Side-chain changes in a minibinder against CheX

The target is chemotaxis protein CheX.

Target sequence: MTDDTASFELPKIMKVDDCETLHGFLAGAQGKHIAFDCSAVERLSGLSAQILVMAAGVWRGQSLDVTFGSPSDGFAQSVTMLGLNDLLFPDQVTA

Starting binder sequence: SARLALPKAYFNLTGTVFSRARERGVSSDRREEVYDKLYAGEDLARTVEDAKAAAEAILKLIDQ

The two are predicted to dock like this:
């Protein structure tokens, strides 16, 4: 069994359909590492942030990686405003 | 603290909410309104119990 990574590109703003798509992507990618592309994000809503935190908790609890790559200013600002830096970036030194 | 530790149970409950709304034929606009109530009290989703209570409240709104 290869050590597969599934990638998901986060949209600028996740509306309800996007959140459902993200959840379905994660359900289908169980057992794989997750690489989120965060470069396009303008803002995270509470629901979208919750799904990302859920993914990080579930996957990392199974010793799988979840990465939030190329975080835009909008992504970083949303994560900071929601108080999620330590949950999403546990090893990262924040600027 | 605003730490949100979301275990597998909440992930599954979120999936249940999404599935139920689809089964009931809830419109996209209505789903957006209902899901926003999940985060109206953002503090409520800090623990498994808070996340479970929020998901159950949303399911009741969908079923009414």
């Amino acid at each position: 069994m290869t050590d597969d990574t599934a990638s998901f590109e986060l949209p600028k703003i996740m509306k309800v359909d996007d959140c459902e798509t993200l959840h379905g992507f994660l359900a289908g990618a169980q057992g794989k590492h997750i690489a989120f592309d965060c470069s396009a994000v303008e803002r995270l809503s509470g629901l979208s942030a919750q799904i990302l935190v859920m993914a990080a908790g579930v996957w990392r609890g199974q010793s799988l990686d979840v990465t939030f790559g190329s975080p835009s200013d909008g992504f970083a600002q949303s994560v900071t405003m929601l108080g999620l830096n330590d949950l999403l970036f546990p090893d990262q030194v924040t600027a | 603290s605003a730490r949100l530790a979301l275990p597998k149970a909440y992930f599954n409950l979120t999936g249940t909410v999404f599935s139920r709304a689809r089964e009931r034929g809830v419109s996209s606009d209505r789903r957006e309104e209902v899901y926003d109530k999940l985060y109206a009290g953002e503090d409520l989703a800090r623990t498994v119990e808070d996340a479970k209570a929020a998901a159950e409240a949303i399911l009741k709104l969908i079923d009414q």

Every structure here is predicted, and every gain or loss in binding is a computer model's assessment of such a structure, with nothing measured.

1. The starting design is the first reference, and the change is G15P. In helix 1 of the binder, G15 makes a backbone hydrogen bond to target H23. The variant ranks worse and is set aside. The calculation cannot place it reliably on the target, so there are no new contacts to interpret. Proline lacks a backbone NH and tends to bend a helix, which could disturb this part of the interface.

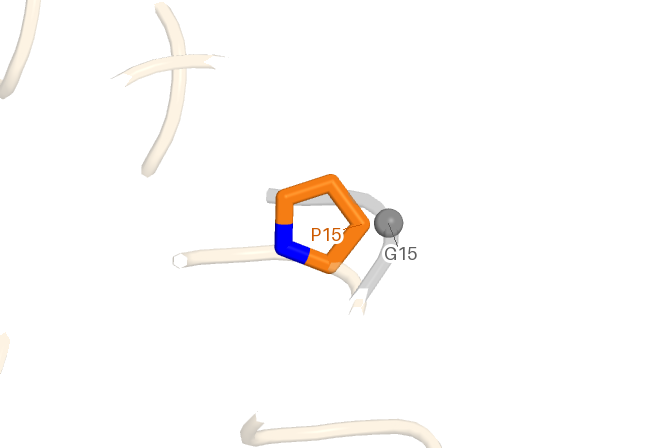
The G15P change, with the old binder overlaid on the new pose, the old residue gray and the new one orange; target residues, blue in close-ups, are too distant to appear here. Dashes in these pictures mark polar contacts in a single prediction; a bond that most other predictions lack is treated as absent in the text.

2. L4Y and F11Y put tyrosines into helix 1. Binder L4 only grazes target L87, whereas F11 rests against target H23, L26 and M54 and makes a backbone hydrogen bond to H23. The pair is disfavored by the calculation, and the starting design remains the reference. Again no trustworthy pose emerges. A hydroxyl at position 11 may be unwelcome among largely nonpolar neighbors, but this variant cannot separate that effect from L4Y.

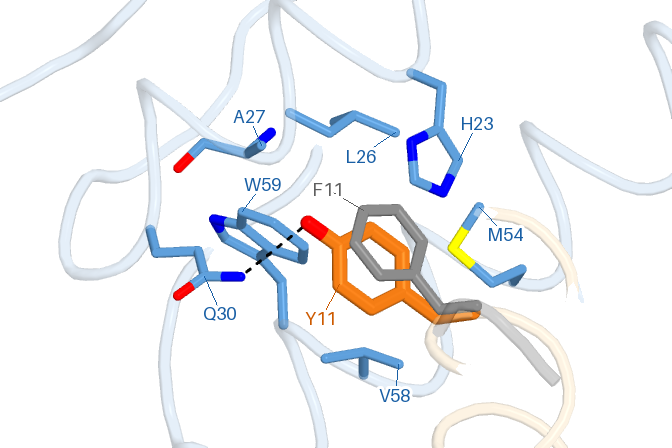
The F11Y change beside target H23, L26, A27, Q30, M54, V58 and W59.

3. V34L and Y39F both lie in helix 2. Binder V34 has no persistent contact with the target, while Y39 lies against target G46, L47 and Q50 and hydrogen-bonds to the backbone of G46 and L47. This variant is a better predicted binder and becomes the reference. L34 still makes no lasting contact, and F39 keeps only target Q50. Elsewhere, binder F11 reaches target W59, and binder L44 meets target Q50. The added packing may outweigh the lost hydrogen bonding, and leucine generally suits a helix better than valine, but neither change can be credited alone.

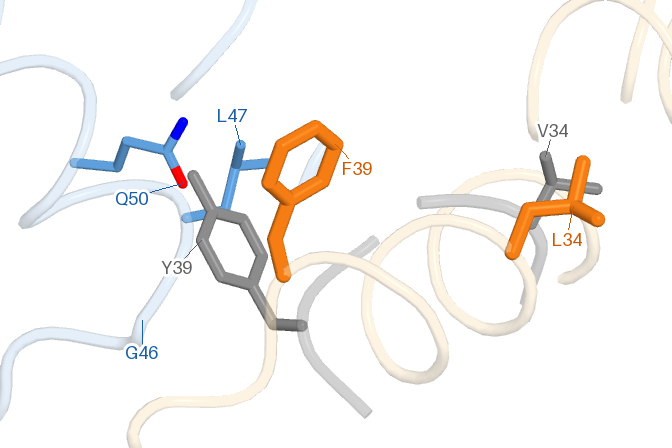
The Y39F and V34L changes, with target G46, L47 and Q50.

4. K8I in helix 1 is combined with Y35I in helix 2. In the reference, binder K8 brushes target V58 and Q62, and Y35 sits against target V16 and L47. The calculation favors the pair, and both changes are carried forward. I8 remains at the fringe of the same site, and I35 retains only target L47. The binder also shifts: its L4 gains target G61, F18 gains target C19, and F39 gains target I51, while its Y10 leaves target M54 and L44 leaves target Q50. The benefit may come from this new seating, although which change produces it is unresolved.

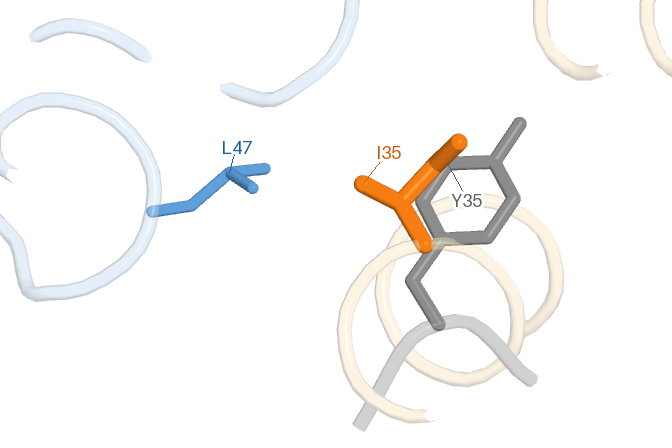
The Y35I change near target L47, with the old binder overlaid on the new pose.

5. R22H replaces a helix 1 arginine that forms salt bridges with target D17 and E20. The variant ranks far worse, so R22 stays. Histidine manages a hydrogen bond to E20, but the ionic pairing is gone, and binder F39 loses target I51. Because histidine is shorter than arginine and mostly uncharged at neutral pH, it is probably a poor partner for this acidic patch.

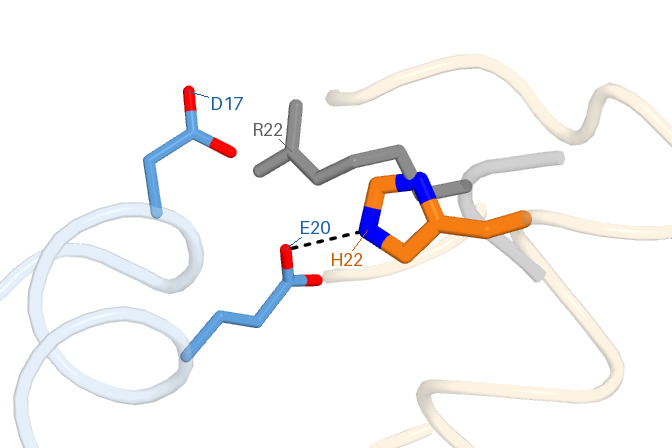
The R22H change with target D17 and E20.

6. F18S and F39T exchange an aromatic ring on each helix for a small polar group. Binder F18 contacts target C19, E20, H23 and I51, and F39 covers target L47, Q50, I51 and M54. The result is a much poorer predicted binder, and the reference stands. S18 touches and hydrogen-bonds to target E20, while T39 holds only target L47. As the pose moves, binder F11 loses target A27 and W59, binder L4 slides from target G61 to G57, and binder P7 meets target V53 and M54. Lost nonpolar burial is the likely cost, though its division between the changes is unknown.

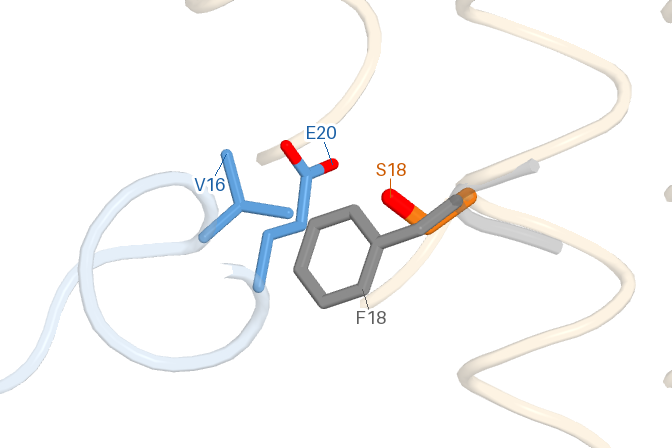
The F18S change near target V16 and E20, with the old binder overlaid on the new pose.

7. F11Y now appears alone. In the reference, binder F11 nestles among target H23, L26, A27, M54 and W59, with its backbone hydrogen bond to H23. The change is predicted to be very harmful and is not kept. Y11 preserves that bond and adds another to the backbone of H23, but it loses A27 and W59. The binder shifts, bringing its R3 to target D86 and L87 and its L4 from target G61 to G57, while its T14 and R31 come away from target H23 and V16, respectively. The pocket seems unable to take the hydroxyl without displacing the binder, which may also help explain variant 2.

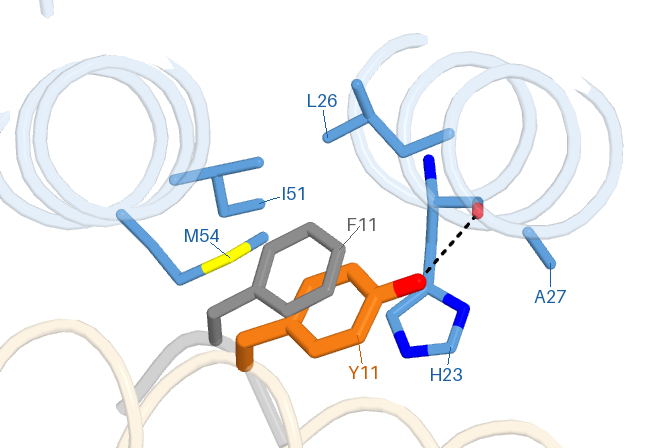
The F11Y change among target H23, L26, A27, I51 and M54, with the old binder overlaid on the new pose.

8. E42F replaces a helix 2 glutamate that has no consistent contact with the target. The variant ranks better and becomes the reference. F42 has no regular partner on the target either, and the only new contact is between binder Y10 and target M54. The contacts do not really explain this result. An indirect effect is possible, through packing within the binder or through removal of a negative charge from a binder that faces acidic residues.

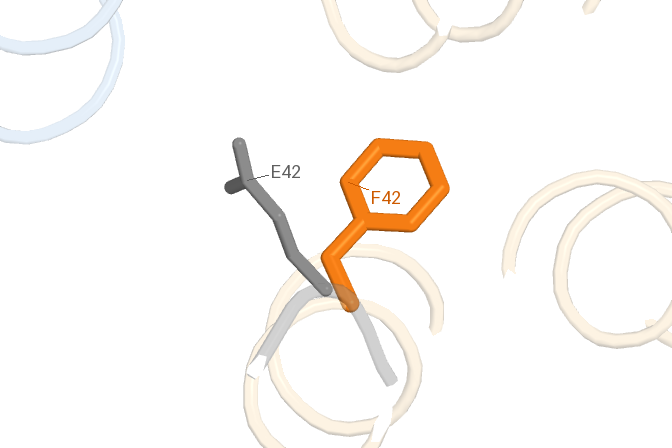
The E42F change, with no target residue near enough to be drawn.

9. F18K and R31K introduce a lysine on each helix. Binder F18 lies against target C19, E20, H23 and I51, and R31 forms salt bridges with target D17 and E20. The calculation strongly disfavors this variant, and neither change is kept. K18 contacts target E20 and H23, hydrogen-bonding to the E20 backbone and to H23, but gives up C19 and I51. K31 pairs with E20 alone. In the altered pose, binder R3 reaches target D86 and L87, binder L4 trades target G61 and Q62 for G57, and binder Y10 loses target M54. The new polar contacts apparently cannot repay the combined loss of ring packing and the bridge to D17.

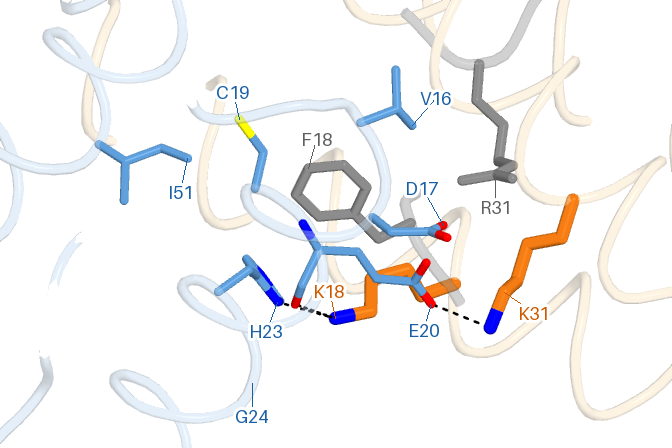
The F18K and R31K changes, with target residues including D17, C19, E20, H23 and I51.

10. L4A and F11G trim helix 1. Binder L4 leans on target G61 and Q62, and F11 occupies the pocket of target H23, L26, A27, M54 and W59. This is a far poorer predicted binder, so the reference is unchanged. No dependable pose is found. Glycine would leave the pocket empty and could loosen the helix, an explanation consistent with the sensitivity of position 11 in variant 7, although L4A may contribute.

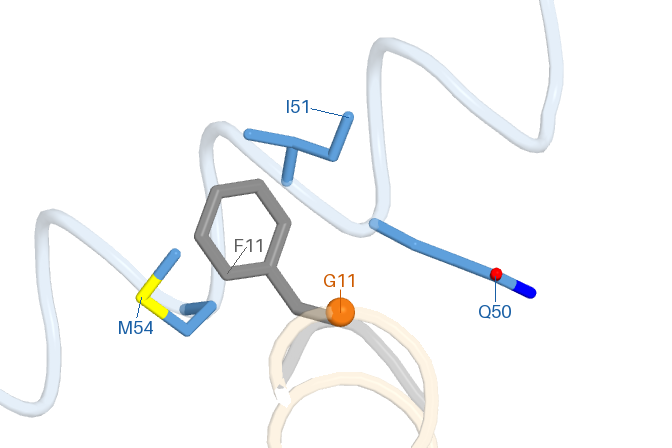
The F11G change with target Q50, I51 and M54, and the old binder overlaid on the new pose.

11. D36L changes a helix 2 aspartate that makes only glancing contact with target L47. It is predicted to be harmless but no help, and D36 is retained. The leucine does settle against L47. That target residue is already contacted by binder positions 35 and 39, so further packing at its edge may have little to add.

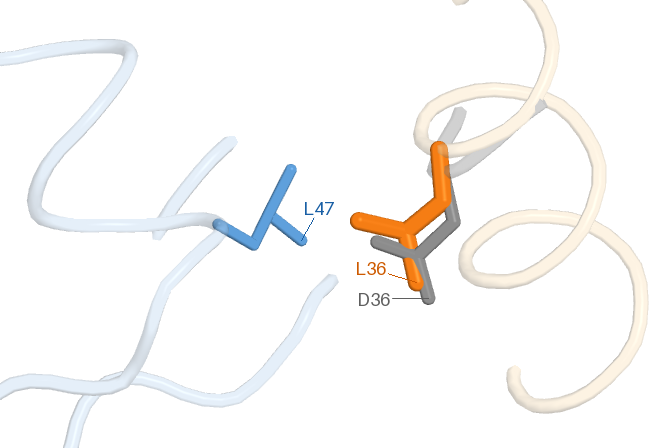
The D36L change next to target L47.

12. Y10M and T14F alter neighboring turns of helix 1, where Y10 contacts target M54 and T14 contacts target H23. The variant ranks worse and is dropped. M10 scarcely reaches M54, while F14 spreads across target H23, I51 and M54. Binder F18 gains target V16 but loses H23, and the backbone hydrogen bond from binder G15 to H23 disappears. The large ring may be making its contacts at its neighbors' expense, though the effect of Y10M is not separated from it.

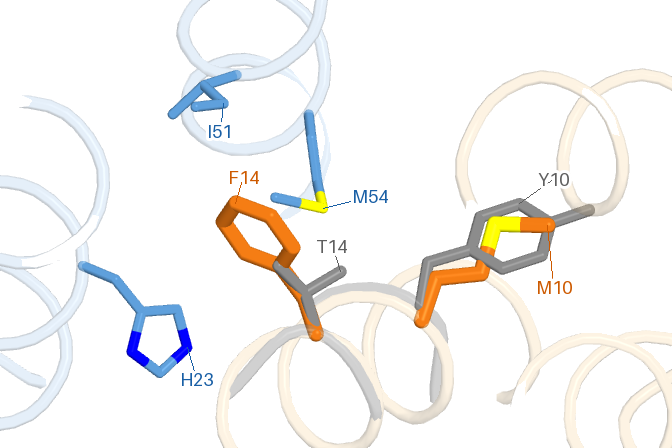
The T14F and Y10M changes, with target H23, I51 and M54.

13. R31W replaces the helix 2 arginine that pairs with target D17 and E20. The change is strongly disfavored by the calculation, and R31 remains. Tryptophan lies against target V16 and E20 but cannot form a salt bridge. As in variant 5, the likely lesson is that these carboxylates need a positive partner, and contact area alone is no substitute.

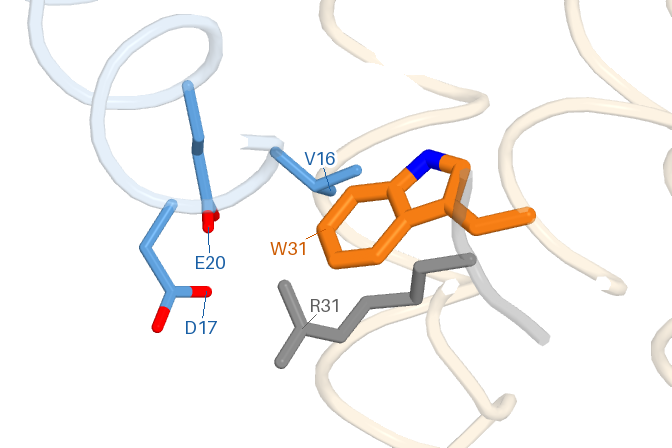
The R31W change with target V16, D17 and E20.

14. F18Y adds a hydroxyl to the binder ring that contacts target C19, E20, H23 and I51. The variant is a poorer predicted binder, so phenylalanine stays. Y18 keeps the same partners, but binder F39 loses target I51. The local contacts offer no clear explanation. The hydroxyl may be costly to remove from water, or it may disturb the packing around I51.

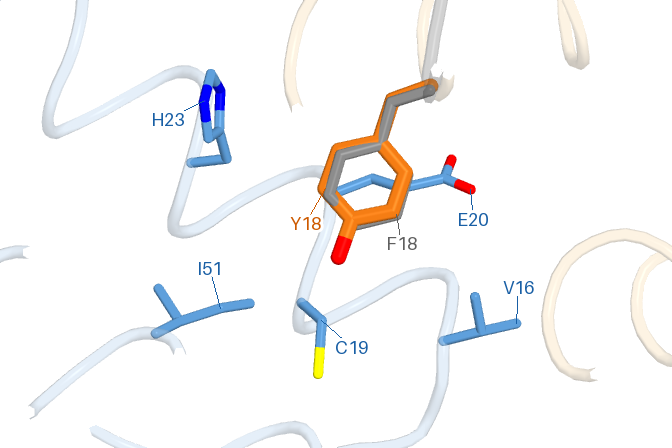
The F18Y change among target V16, C19, E20, H23 and I51.

15. I35Y returns the starting residue to a helix 2 position where isoleucine touches target L47. The change is predicted to be helpful, and this variant becomes the reference. Y35 spans target V16, E20 and L47 and hydrogen-bonds to E20. Binder T14 gains packing with target M54, as does binder R22 with E20, while binder F18 loses target C19 and binder E32 draws back from V16. Tyrosine plausibly suits this mixed surface by offering a ring to the nonpolar residues and a hydroxyl to the carboxylate. Variant 4 may therefore have ranked better despite Y35I, although the surrounding sequence differs and the tyrosine removed there was not bonded to E20.

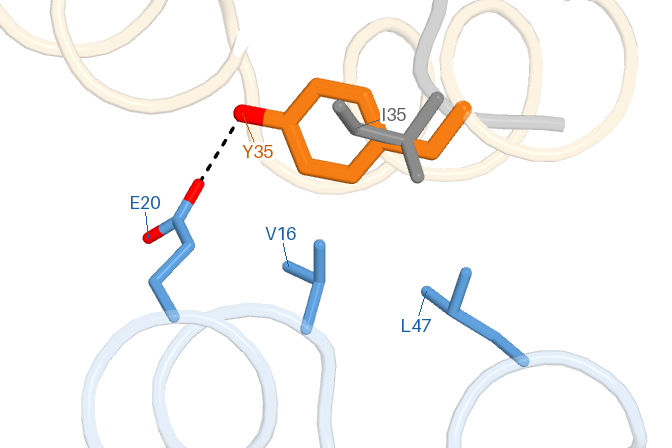
The I35Y change with target V16, E20 and L47.

16. Y10I replaces a helix 1 tyrosine that now only skims target M54. The variant ranks better and takes over as the reference. I10 touches M54 just as lightly, so the contacts do not account for the gain. A compact nonpolar side chain may fit this edge of the binder more comfortably, but that would not be a general rule, since methionine here is part of the disfavored variant 12.

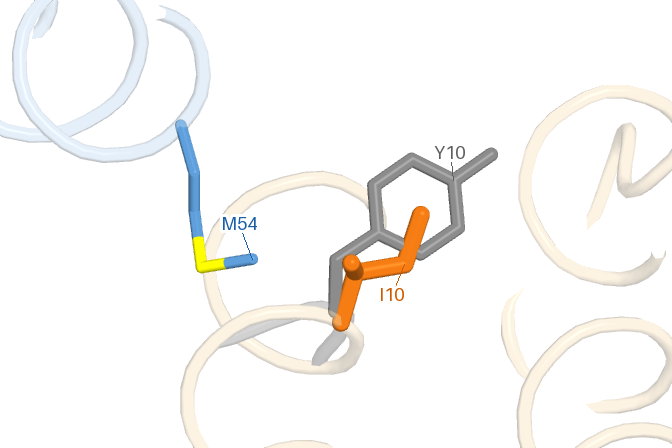
The Y10I change beside target M54.

17. E32V changes a helix 2 glutamate that is in marginal contact with target V16. The variant ranks about level with the reference, which keeps E32. Valine makes firmer contact with V16, but binder R31 and Y35 already lie against that residue. As with D36L, an extra nonpolar contact at the rim seems to bring little net benefit.

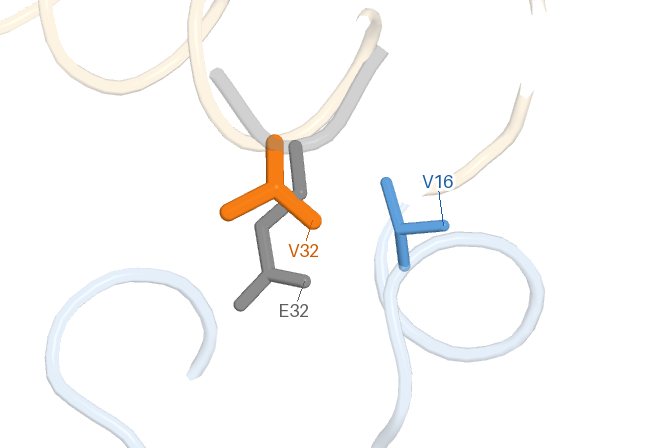
The E32V change beside target V16.

The best design overall is variant 16, a far better predicted binder than the start, with a confidently modelled interface. It carries K8I, Y10I, V34L, Y39F and E42F, and it has the starting tyrosine at position 35.

Final binder sequence: SARLALPIAIFNLTGTVFSRARERGVSSDRREELYDKLFAGFDLARTVEDAKAAAEAILKLIDQ

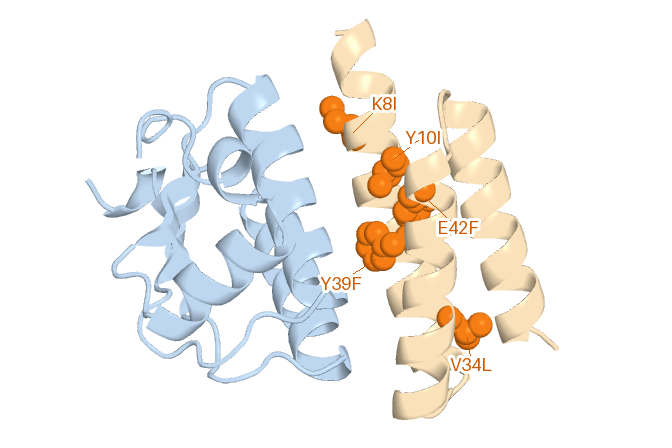
The whole final complex, with the target pale blue, the binder pale orange and the side chains that differ from the start shown as orange spheres.

Against CheX, the predictions favor a binder that combines aromatic packing with positive charge. Binder F11 fills the pocket of target H23, L26, A27, M54 and W59, and binder F18 lies against target E20, H23 and I51. Phenylalanine is preferred at both positions, even over tyrosine. Binder F39 extends the packing across target L47, Q50, I51 and M54, although its contribution is never tested alone. At the acidic patch, the calculation favors arginine at binder positions 22 and 31, with R22 paired to target E20 and R31 to target D17 and E20. Binder position 35 does better with tyrosine than with isoleucine, probably because its hydroxyl can reach E20. Small residues at binder positions 14 and 15 appear to preserve the close approach to target H23, and binder L4 covers target G61 and Q62 at the edge of the site.

The predictions argue against proline at position 15, polar or much smaller replacements for the central phenylalanines, and uncharged replacements for either arginine. Less certainly, they also argue against bulk at position 14. Added nonpolar contacts at positions 32 and 36 make no appreciable difference, whereas I10 and F42 are favored for reasons their contacts do not reveal.